Our target is a bacterial protein containing a DUF3006 domain. The site we are looking at combines a helix rich in hydrophobic side chains, an acidic loop with its neighbouring strand, and the tail that follows the helix.

Here is the target sequence: MSEHEFEVWVVDSVGDGIAVLVEEGDEELPSLIEMSADLLGSVAIEGAVLVVPLGEIGEPLWDKAKRNLDREQALKAEAERMLDRLQKRDPGGDIAL

We start from this three-helix minibinder of 63 residues: SFMEDLRQARKAFQRAGKSIDELLRKLRPILSPGNPQIARRYLDEVVAALEEKYPGHYRALAQ

The predicted pose of the binder on its target:
Amino acid sequence: MSEHEFEVWVVDSVGDGIAVLVEEGDEELPSLIEMSADLLGSVAIEGAVLVVPLGEIGEPLWDKAKRNLDREQALKAEAERMLDRLQKRDPGGDIAL
Amino acid sequence: SFMEDLRQARKAFQRAGKSIDELLRKLRPILSPGNPQIARRYLDEVVAALEEKYPGHYRALAQ
Repeated sequence: MSEHEFEVWVVDSVGDGIAVLVEEGDEELPSLIEMSADLLGSVAIEGAVLVVPLGEIGEPLWDKAKRNLDREQALKAEAERMLDRLQKRDPGGDIAL
Repeated sequence: SFMEDLRQARKAFQRAGKSIDELLRKLRPILSPGNPQIARRYLDEVVAALEEKYPGHYRALAQ
């Protein structure tokens, strides 16, 4: 069956009743949205990775979002791996802006 | 290259919900006078682009 029936979002921050969500992916400038933390309920936790089912017209069903702890750990491990790779490089390397 | 590795690290931090400020803080011990300016300029440009697209979300620690 199609894997296109969900989206993955990361809770970037939660404060003053507002959750900021960033769409998970390899884009350098990902989509970002704000919503009421109450809509997300118990999953409105900074750093949480949410799997959000899509409705019949492709709309995100935020009240059915669920945390995926395995993806959270995998993404954090990848971040640590990339940082370790940088820390091993000669800082005088290529200029590529 | 260092800059490509920096781009990949920034993307990985963002995907993990980690701040760019944390990345800069952890990189500070390895930066040299000749390289820190270029790395900081790249990260500042990324923060500026994100702030332009999403005002108020990525500059919380700007002076």

Every structure and outcome here is a computational prediction, and none comes from an assay. Each variant is made from the best design so far, which we call the working design, and is compared with it.

## Arginine 10 to lysine

We begin in the binder's first helix, where Arg10 hydrogen-bonds to the backbone of target Glu28. With lysine there, the variant behaves in the prediction as a compromised binder. No reliable bound structure emerges, so we can only suggest that lysine's amine is a poor substitute for arginine's broader guanidinium group. We keep arginine.

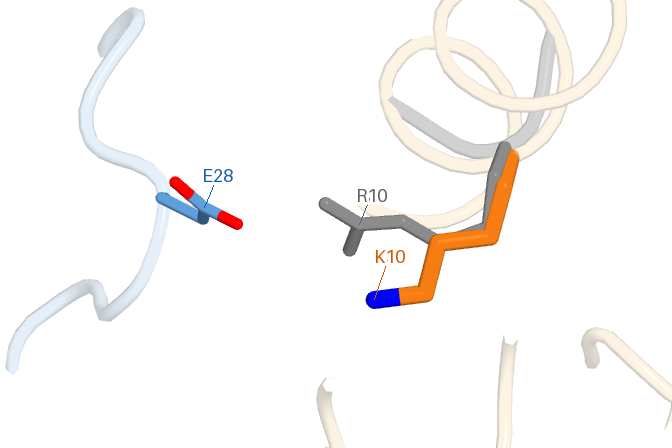
Arginine 10 to lysine beside target Glu28, with the old side chain in gray, the new one in orange and the target in blue. In every panel, a dashed line is a polar contact in that particular model; the text follows the consensus of the predictions, so the two can differ.

## Alanine 9 to valine, glycine 17 to phenylalanine

Binder Ala9 rests against target Met82 and Leu86, while Gly17, in a binder loop, just grazes target Val10. Put simply, the pair is predicted to make this binder stick far less tightly. Its placement is uncertain. Both changes add bulk, so crowding is plausible, but we cannot say which is responsible, and we keep neither.

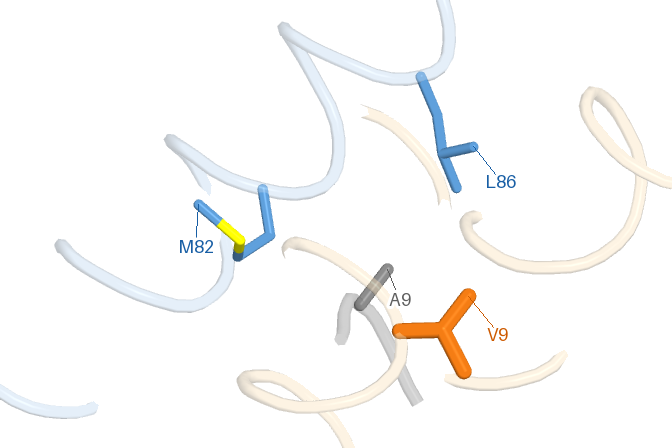
Alanine 9 to valine near target Met82 and Leu86, with the variant laid onto the earlier design's pose.

## Leucine 50 to methionine, tyrosine 54 to histidine

Leu50, in the binder's third helix, touches target Leu29. In the loop beyond, binder Tyr54 hydrogen-bonds to the target backbone at Pro30 and Leu32 and lies against Ser31 and Leu32. As modelled, this variant looks like a better binder than the working design.

His54 preserves the tyrosine's contacts, and Met50 reaches target Pro30 as well as Leu29. The longer, more flexible methionine may follow the loop's surface better, though either change could be behind the gain. We carry both forward.

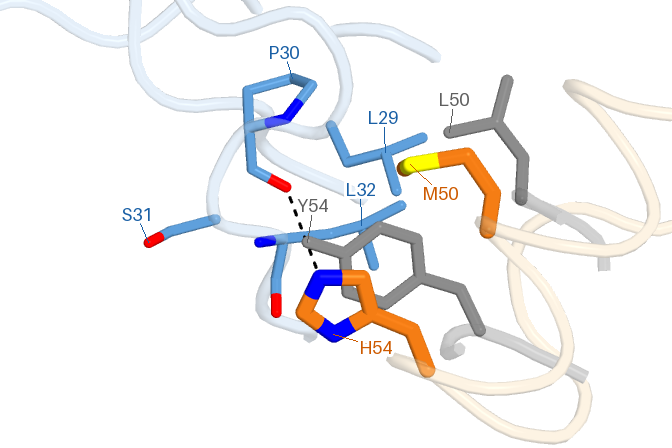
Leucine 50 to methionine and tyrosine 54 to histidine, with target Leu29, Pro30, Ser31 and Leu32.

## Glutamine 14 to isoleucine, arginine 15 to lysine

Back in the binder's first helix, Gln14 touches target Pro30. Its neighbour Arg15 forms salt bridges with target Glu24 and Asp26, hydrogen-bonds to the backbone of Gly25, and leans on Gly25 and Leu75. Set against the working design, this variant is a far weaker predicted binder. There is no trustworthy complex to inspect, but both changes reduce hydrogen-bonding capacity beside a polar loop, which may explain the loss. Both are dropped.

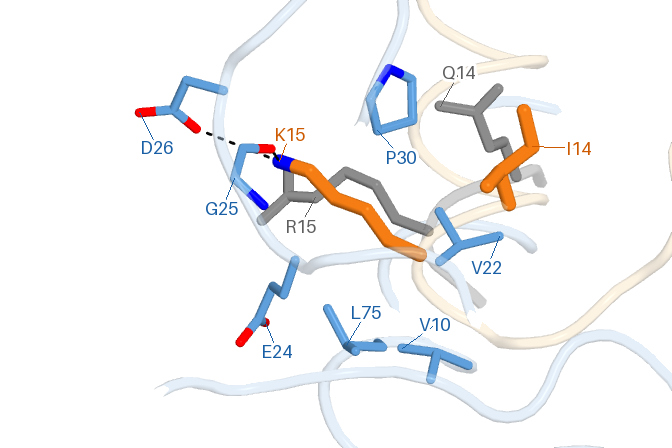
Glutamine 14 to isoleucine and arginine 15 to lysine, with target residues including Glu24, Gly25, Asp26, Pro30 and Leu75.

## Arginine 10 to lysine in a new background

With Met50 and His54 in place, binder Arg10 has both a salt bridge to target Glu28 and a hydrogen bond to its backbone. Here the lysine variant is predicted to lose a great deal of affinity.

Lys10 finds no lasting partner on the target. Binder Ala49 also loses target Leu29, and binder Met50 loses both Leu29 and Pro30. We might infer that arginine holds the target loop where the third helix can reach it. Arginine stays.

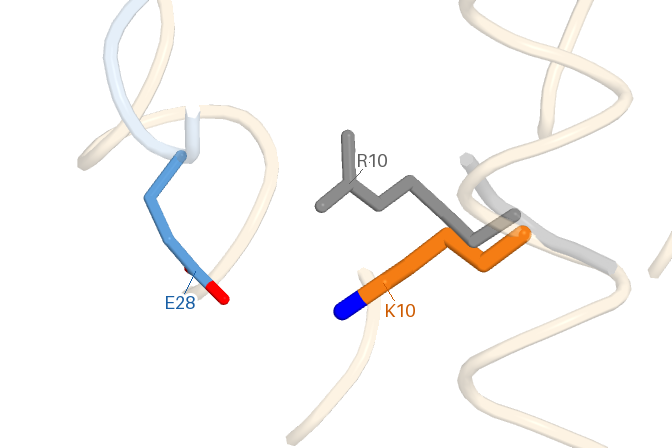
Arginine 10 to lysine, shown with target Glu28.

## Aspartate 5 to tryptophan

Asp5, in the binder's first helix, forms salt bridges with target Arg85 and Arg89 and also touches Leu86. With tryptophan, the computed variant behaves as a severely compromised binder, with no well-defined position on the target. Replacing a small acid with a large neutral ring removes the charge pairing, which is the likely cost. We keep aspartate.

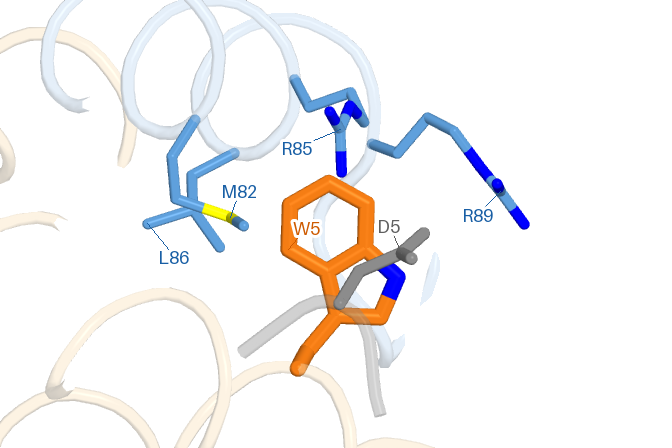
Aspartate 5 to tryptophan, with target Met82, Arg85, Leu86 and Arg89.

## Glutamate 51 to alanine

Glu51 sits in the binder's third helix and makes no consistent contact with the target. Put simply, alanine is expected to make this binder stick more tightly. Ala51 has no steady partner either, so the contacts do not explain the gain. Alanine may favor the helix, or removing a negative charge may ease the approach to an acidic target. The change joins the working design.

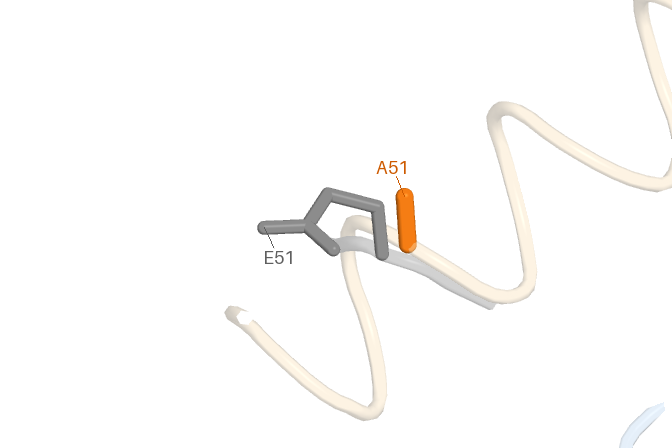
Glutamate 51 to alanine, with no target residue close enough to be drawn.

## Proline 29 to valine

Pro29, in the binder's second helix, also lacks a regular contact with the target. In the prediction, the valine variant looks like a better binder than the working design.

Val29 itself stays out of the interface, but nearby, binder Leu31 now meets target Asp90, and binder Ser32 hydrogen-bonds to that aspartate through both backbone and side chain. Proline constrains the backbone, so removing it may let the following loop settle against the target's tail. We carry valine forward.

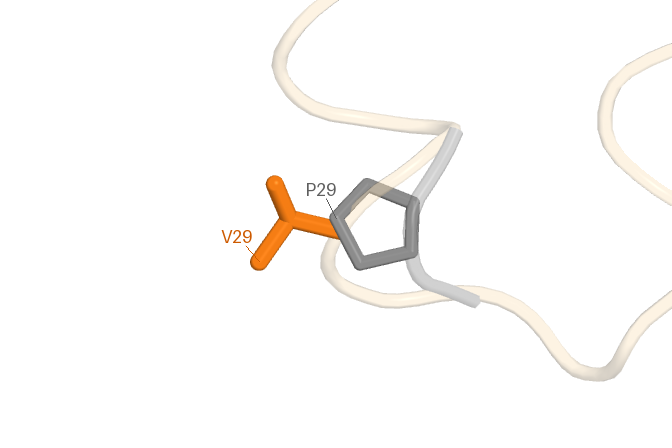
Proline 29 to valine, with the old binder laid onto the new pose and no target residue near enough to be drawn.

## Lysine 18 to glycine, methionine 50 to tyrosine

Lys18, in the loop after the binder's first helix, touches target Ala79, and binder Met50 covers target Leu29 and Pro30. Set against the working design, this variant is computed to be a much weaker binder. Its bound arrangement is unresolved. Glycine could loosen the binder's loop, or tyrosine's rigid ring could fit poorly where methionine bends. We discard both.

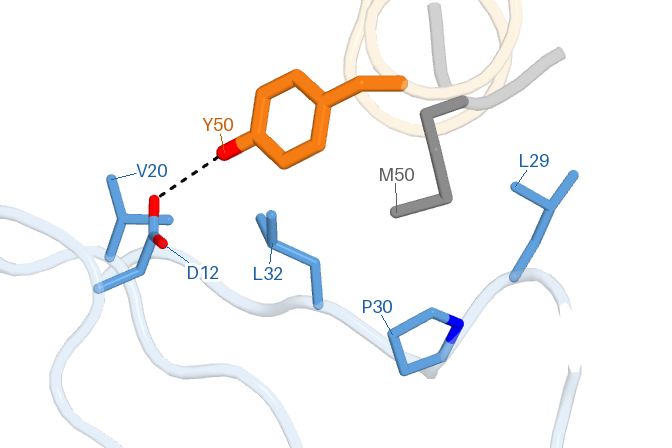
Methionine 50 to tyrosine, with target Asp12, Val20, Leu29, Pro30 and Leu32.

## Phenylalanine 13 to leucine

Phe13, in the binder's first helix, lays its ring against Ala79 and Leu83 on the target helix. The leucine variant suffers a large loss of predicted affinity and cannot be placed with confidence. Since leucine is hydrophobic too, the size and flat shape of the ring probably matter here. Phenylalanine stays.

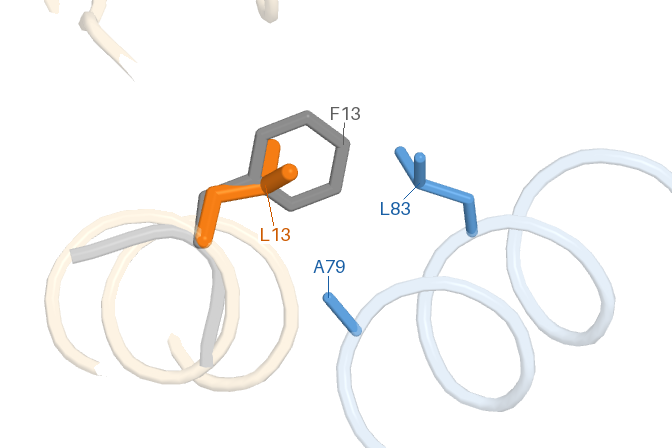
Phenylalanine 13 to leucine, with target Ala79 and Leu83.

## Histidine 57 to valine

His57, in the loop after the binder's third helix, touches target Leu32 and Glu34 and hydrogen-bonds to the glutamate. The valine variant, as modelled, behaves as a compromised binder.

Val57 lies against target Val20, Leu32 and Glu34, but the hydrogen bond is gone. Elsewhere, binder Arg15 gains a hydrogen bond to the backbone of target Gly25, and binder Met50 reaches target Leu32. The bond to Glu34 seems to be worth more than these additions, and we keep histidine.

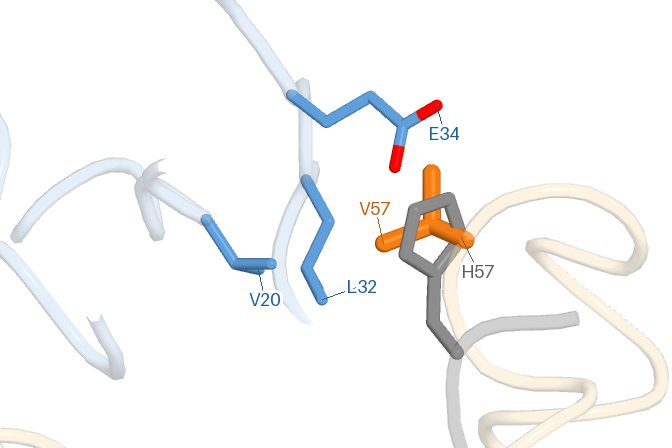
Histidine 57 to valine, with target Val20, Leu32 and Glu34.

## Asparagine 35 to methionine

Early in the binder's third helix, Asn35 hydrogen-bonds to target Asp90 and the backbone of Gly93, and touches Ile95. Put simply, with methionine this binder is predicted to stick about as tightly as before. Met35 trades those contacts for one with target Pro91, so hydrophobic contact may offset the lost hydrogen bonds. With no clear gain, the working design retains asparagine.

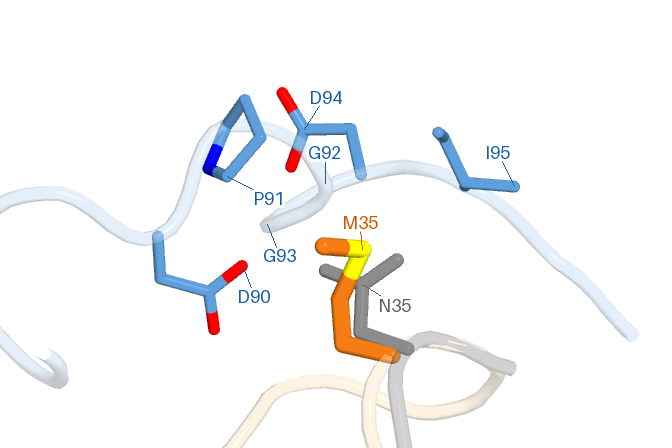
Asparagine 35 to methionine, with the target stretch from Asp90 to Ile95.

## Serine 1 to aspartate, phenylalanine 2 to isoleucine

At the binder's amino terminus, Ser1 only brushes target Arg89, while binder Phe2 nestles among target Leu86, Arg89, Asp90 and Ile95. By computation, this variant looks like a far worse binder than the working design. No dependable binding mode appears. Losing a ring that spans the target's helix and tail is a plausible cause, but the new charge could also contribute. Neither change is kept.

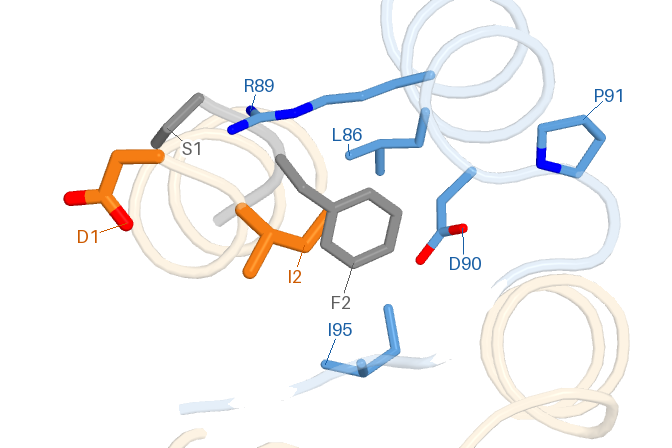
Serine 1 to aspartate and phenylalanine 2 to isoleucine, with target Leu86, Arg89, Asp90, Pro91 and Ile95.

## Arginine 7 to tyrosine

Arg7, in the binder's first helix, lies along target Glu28 and forms a salt bridge with it. Set against the working design, the tyrosine variant is expected to be a far weaker binder. We have no reliable view of its contacts, but a neutral ring cannot supply that salt bridge, which suggests that positive charge matters here. We keep arginine.

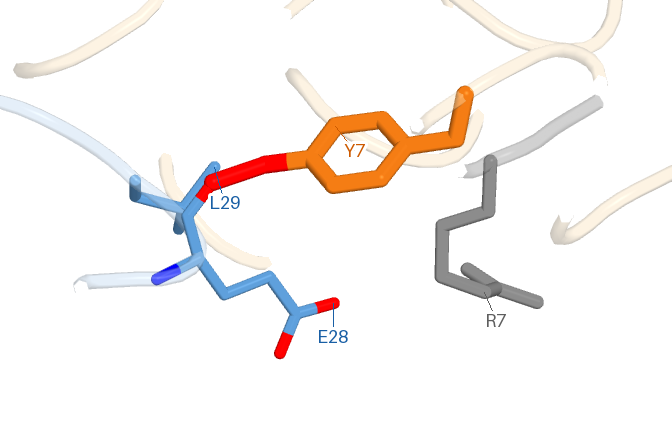
Arginine 7 to tyrosine, with target Glu28 and Leu29.

## Arginine 15 to histidine, alanine 16 to tyrosine

In the working design, Arg15 makes a salt bridge with target Glu24 and touches Gly25 and Leu75. Binder Ala16 sits against target Leu75 and Lys76. This variant loses much of its modelled affinity, and where it would sit is unclear. Histidine, shorter and mostly neutral, may fail to pair with the glutamate, while tyrosine may crowd the target helix. We cannot separate the two, and drop both.

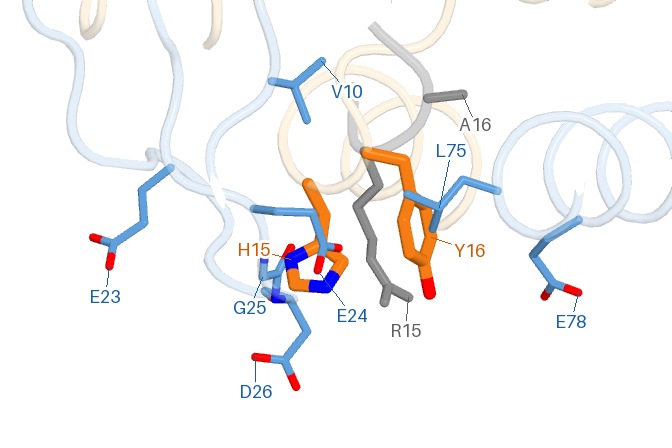
Arginine 15 to histidine and alanine 16 to tyrosine, laid onto the earlier design's pose, with target residues including Glu24, Gly25, Asp26 and Leu75.

## Serine 32 to glutamate

Ser32, in the loop after the binder's second helix, hydrogen-bonds to target Asp90 through backbone and side chain, and touches Gly92. The glutamate variant is predicted to behave as a badly compromised binder.

Glu32 holds no steady contact. Binder Leu31 and Asn35 lose their links to target Asp90, and binder Gln14 loses its hydrogen bond to the backbone of target Glu27. Binder Arg15 and His54 do gain hydrogen bonds to the target backbone, at Gly25 and Leu32 respectively. Most likely the longer, acidic side chain is repelled by Asp90 and unsettles this patch. Serine stays.

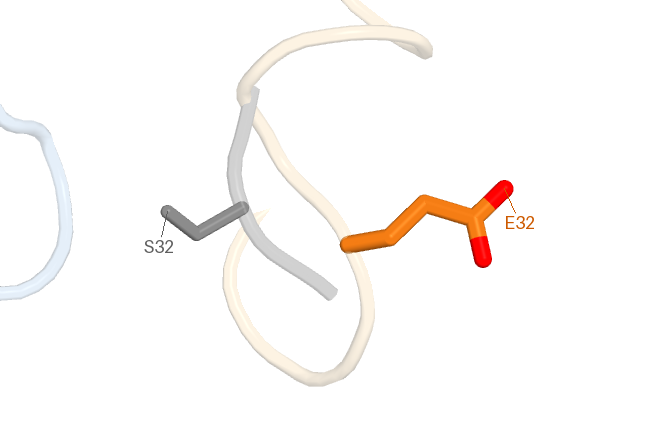
Serine 32 to glutamate, with the old binder laid onto the new pose and no target residue close enough to be drawn.

## Serine 1 to lysine, lysine 53 to isoleucine

Binder Ser1 has only a glancing contact with target Arg89. Lys53, in the binder's third helix, rests on target Leu29 and hydrogen-bonds to its backbone. Put simply, the two changes are predicted to make this binder stick much less tightly. The complex is too uncertain to read. Isoleucine's side chain cannot make that hydrogen bond, and a lysine near Arg89 might be repelled, so either could contribute. We keep neither.

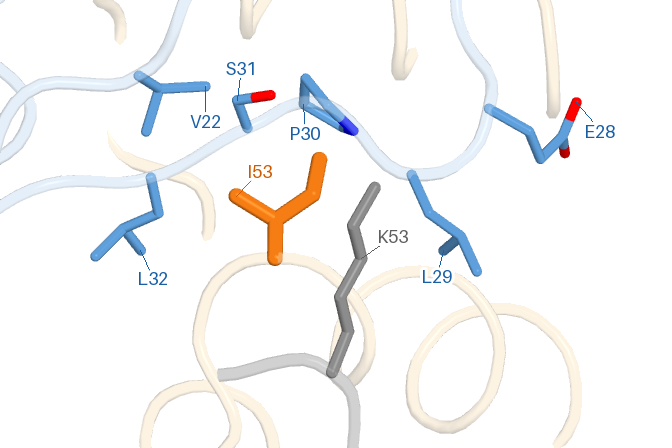
Lysine 53 to isoleucine, laid onto the earlier design's pose, with target Val22 and Glu28 through Leu32.

## What this target asks of a binder

The best design overall carries leucine 50 to methionine, tyrosine 54 to histidine, glutamate 51 to alanine and proline 29 to valine. It is predicted to bind far better than the starting design, and its interface is modelled with confidence.

Here is its sequence: SFMEDLRQARKAFQRAGKSIDELLRKLRVILSPGNPQIARRYLDEVVAAMAEKHPGHYRALAQ

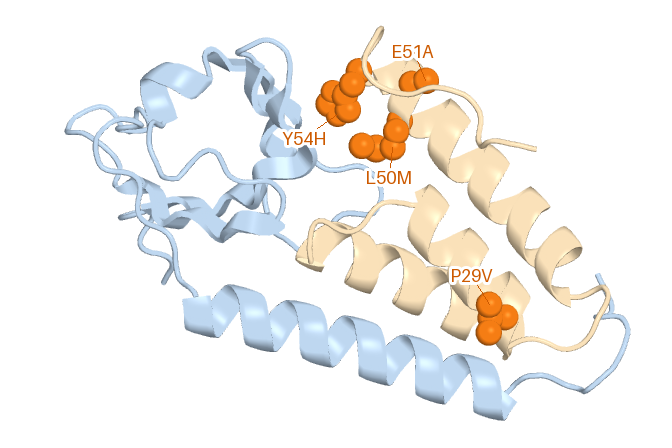
The whole final complex, with the target in pale blue, the binder in pale orange and the side chains that differ from the start as orange spheres.

The predictions favor a first helix that combines hydrophobic fit with complementary charge. Against the target helix, they favor the ring of binder Phe13 on target Ala79 and Leu83, and the acid of binder Asp5 beside target Arg85 and Arg89. Facing target Glu28, they favor arginines at binder positions 7 and 10, and at position 10 even lysine falls short. Binder Phe2, Gln14, Arg15 and the small Ala9 and Ala16 also seem worth preserving, as does Lys53 in the third helix, though that evidence comes only from paired changes.

Around this helix, the predictions favor binder Met50 and His54, taken together, along target Leu29 to Leu32. They also favor a hydrogen-bonding side chain at binder position 57 for target Glu34, and a small polar one at binder position 32 for target Asp90. Binder position 35 accepts asparagine or methionine. Positions outside the interface count too, with valine preferred to proline at binder position 29 and alanine to glutamate at 51.

To follow these predictions, avoid breaking the charge pairs, shrinking the aromatic contact at binder position 13 or putting an acid at position 32, and be cautious about adding bulk where the binder's alanines meet the target helix.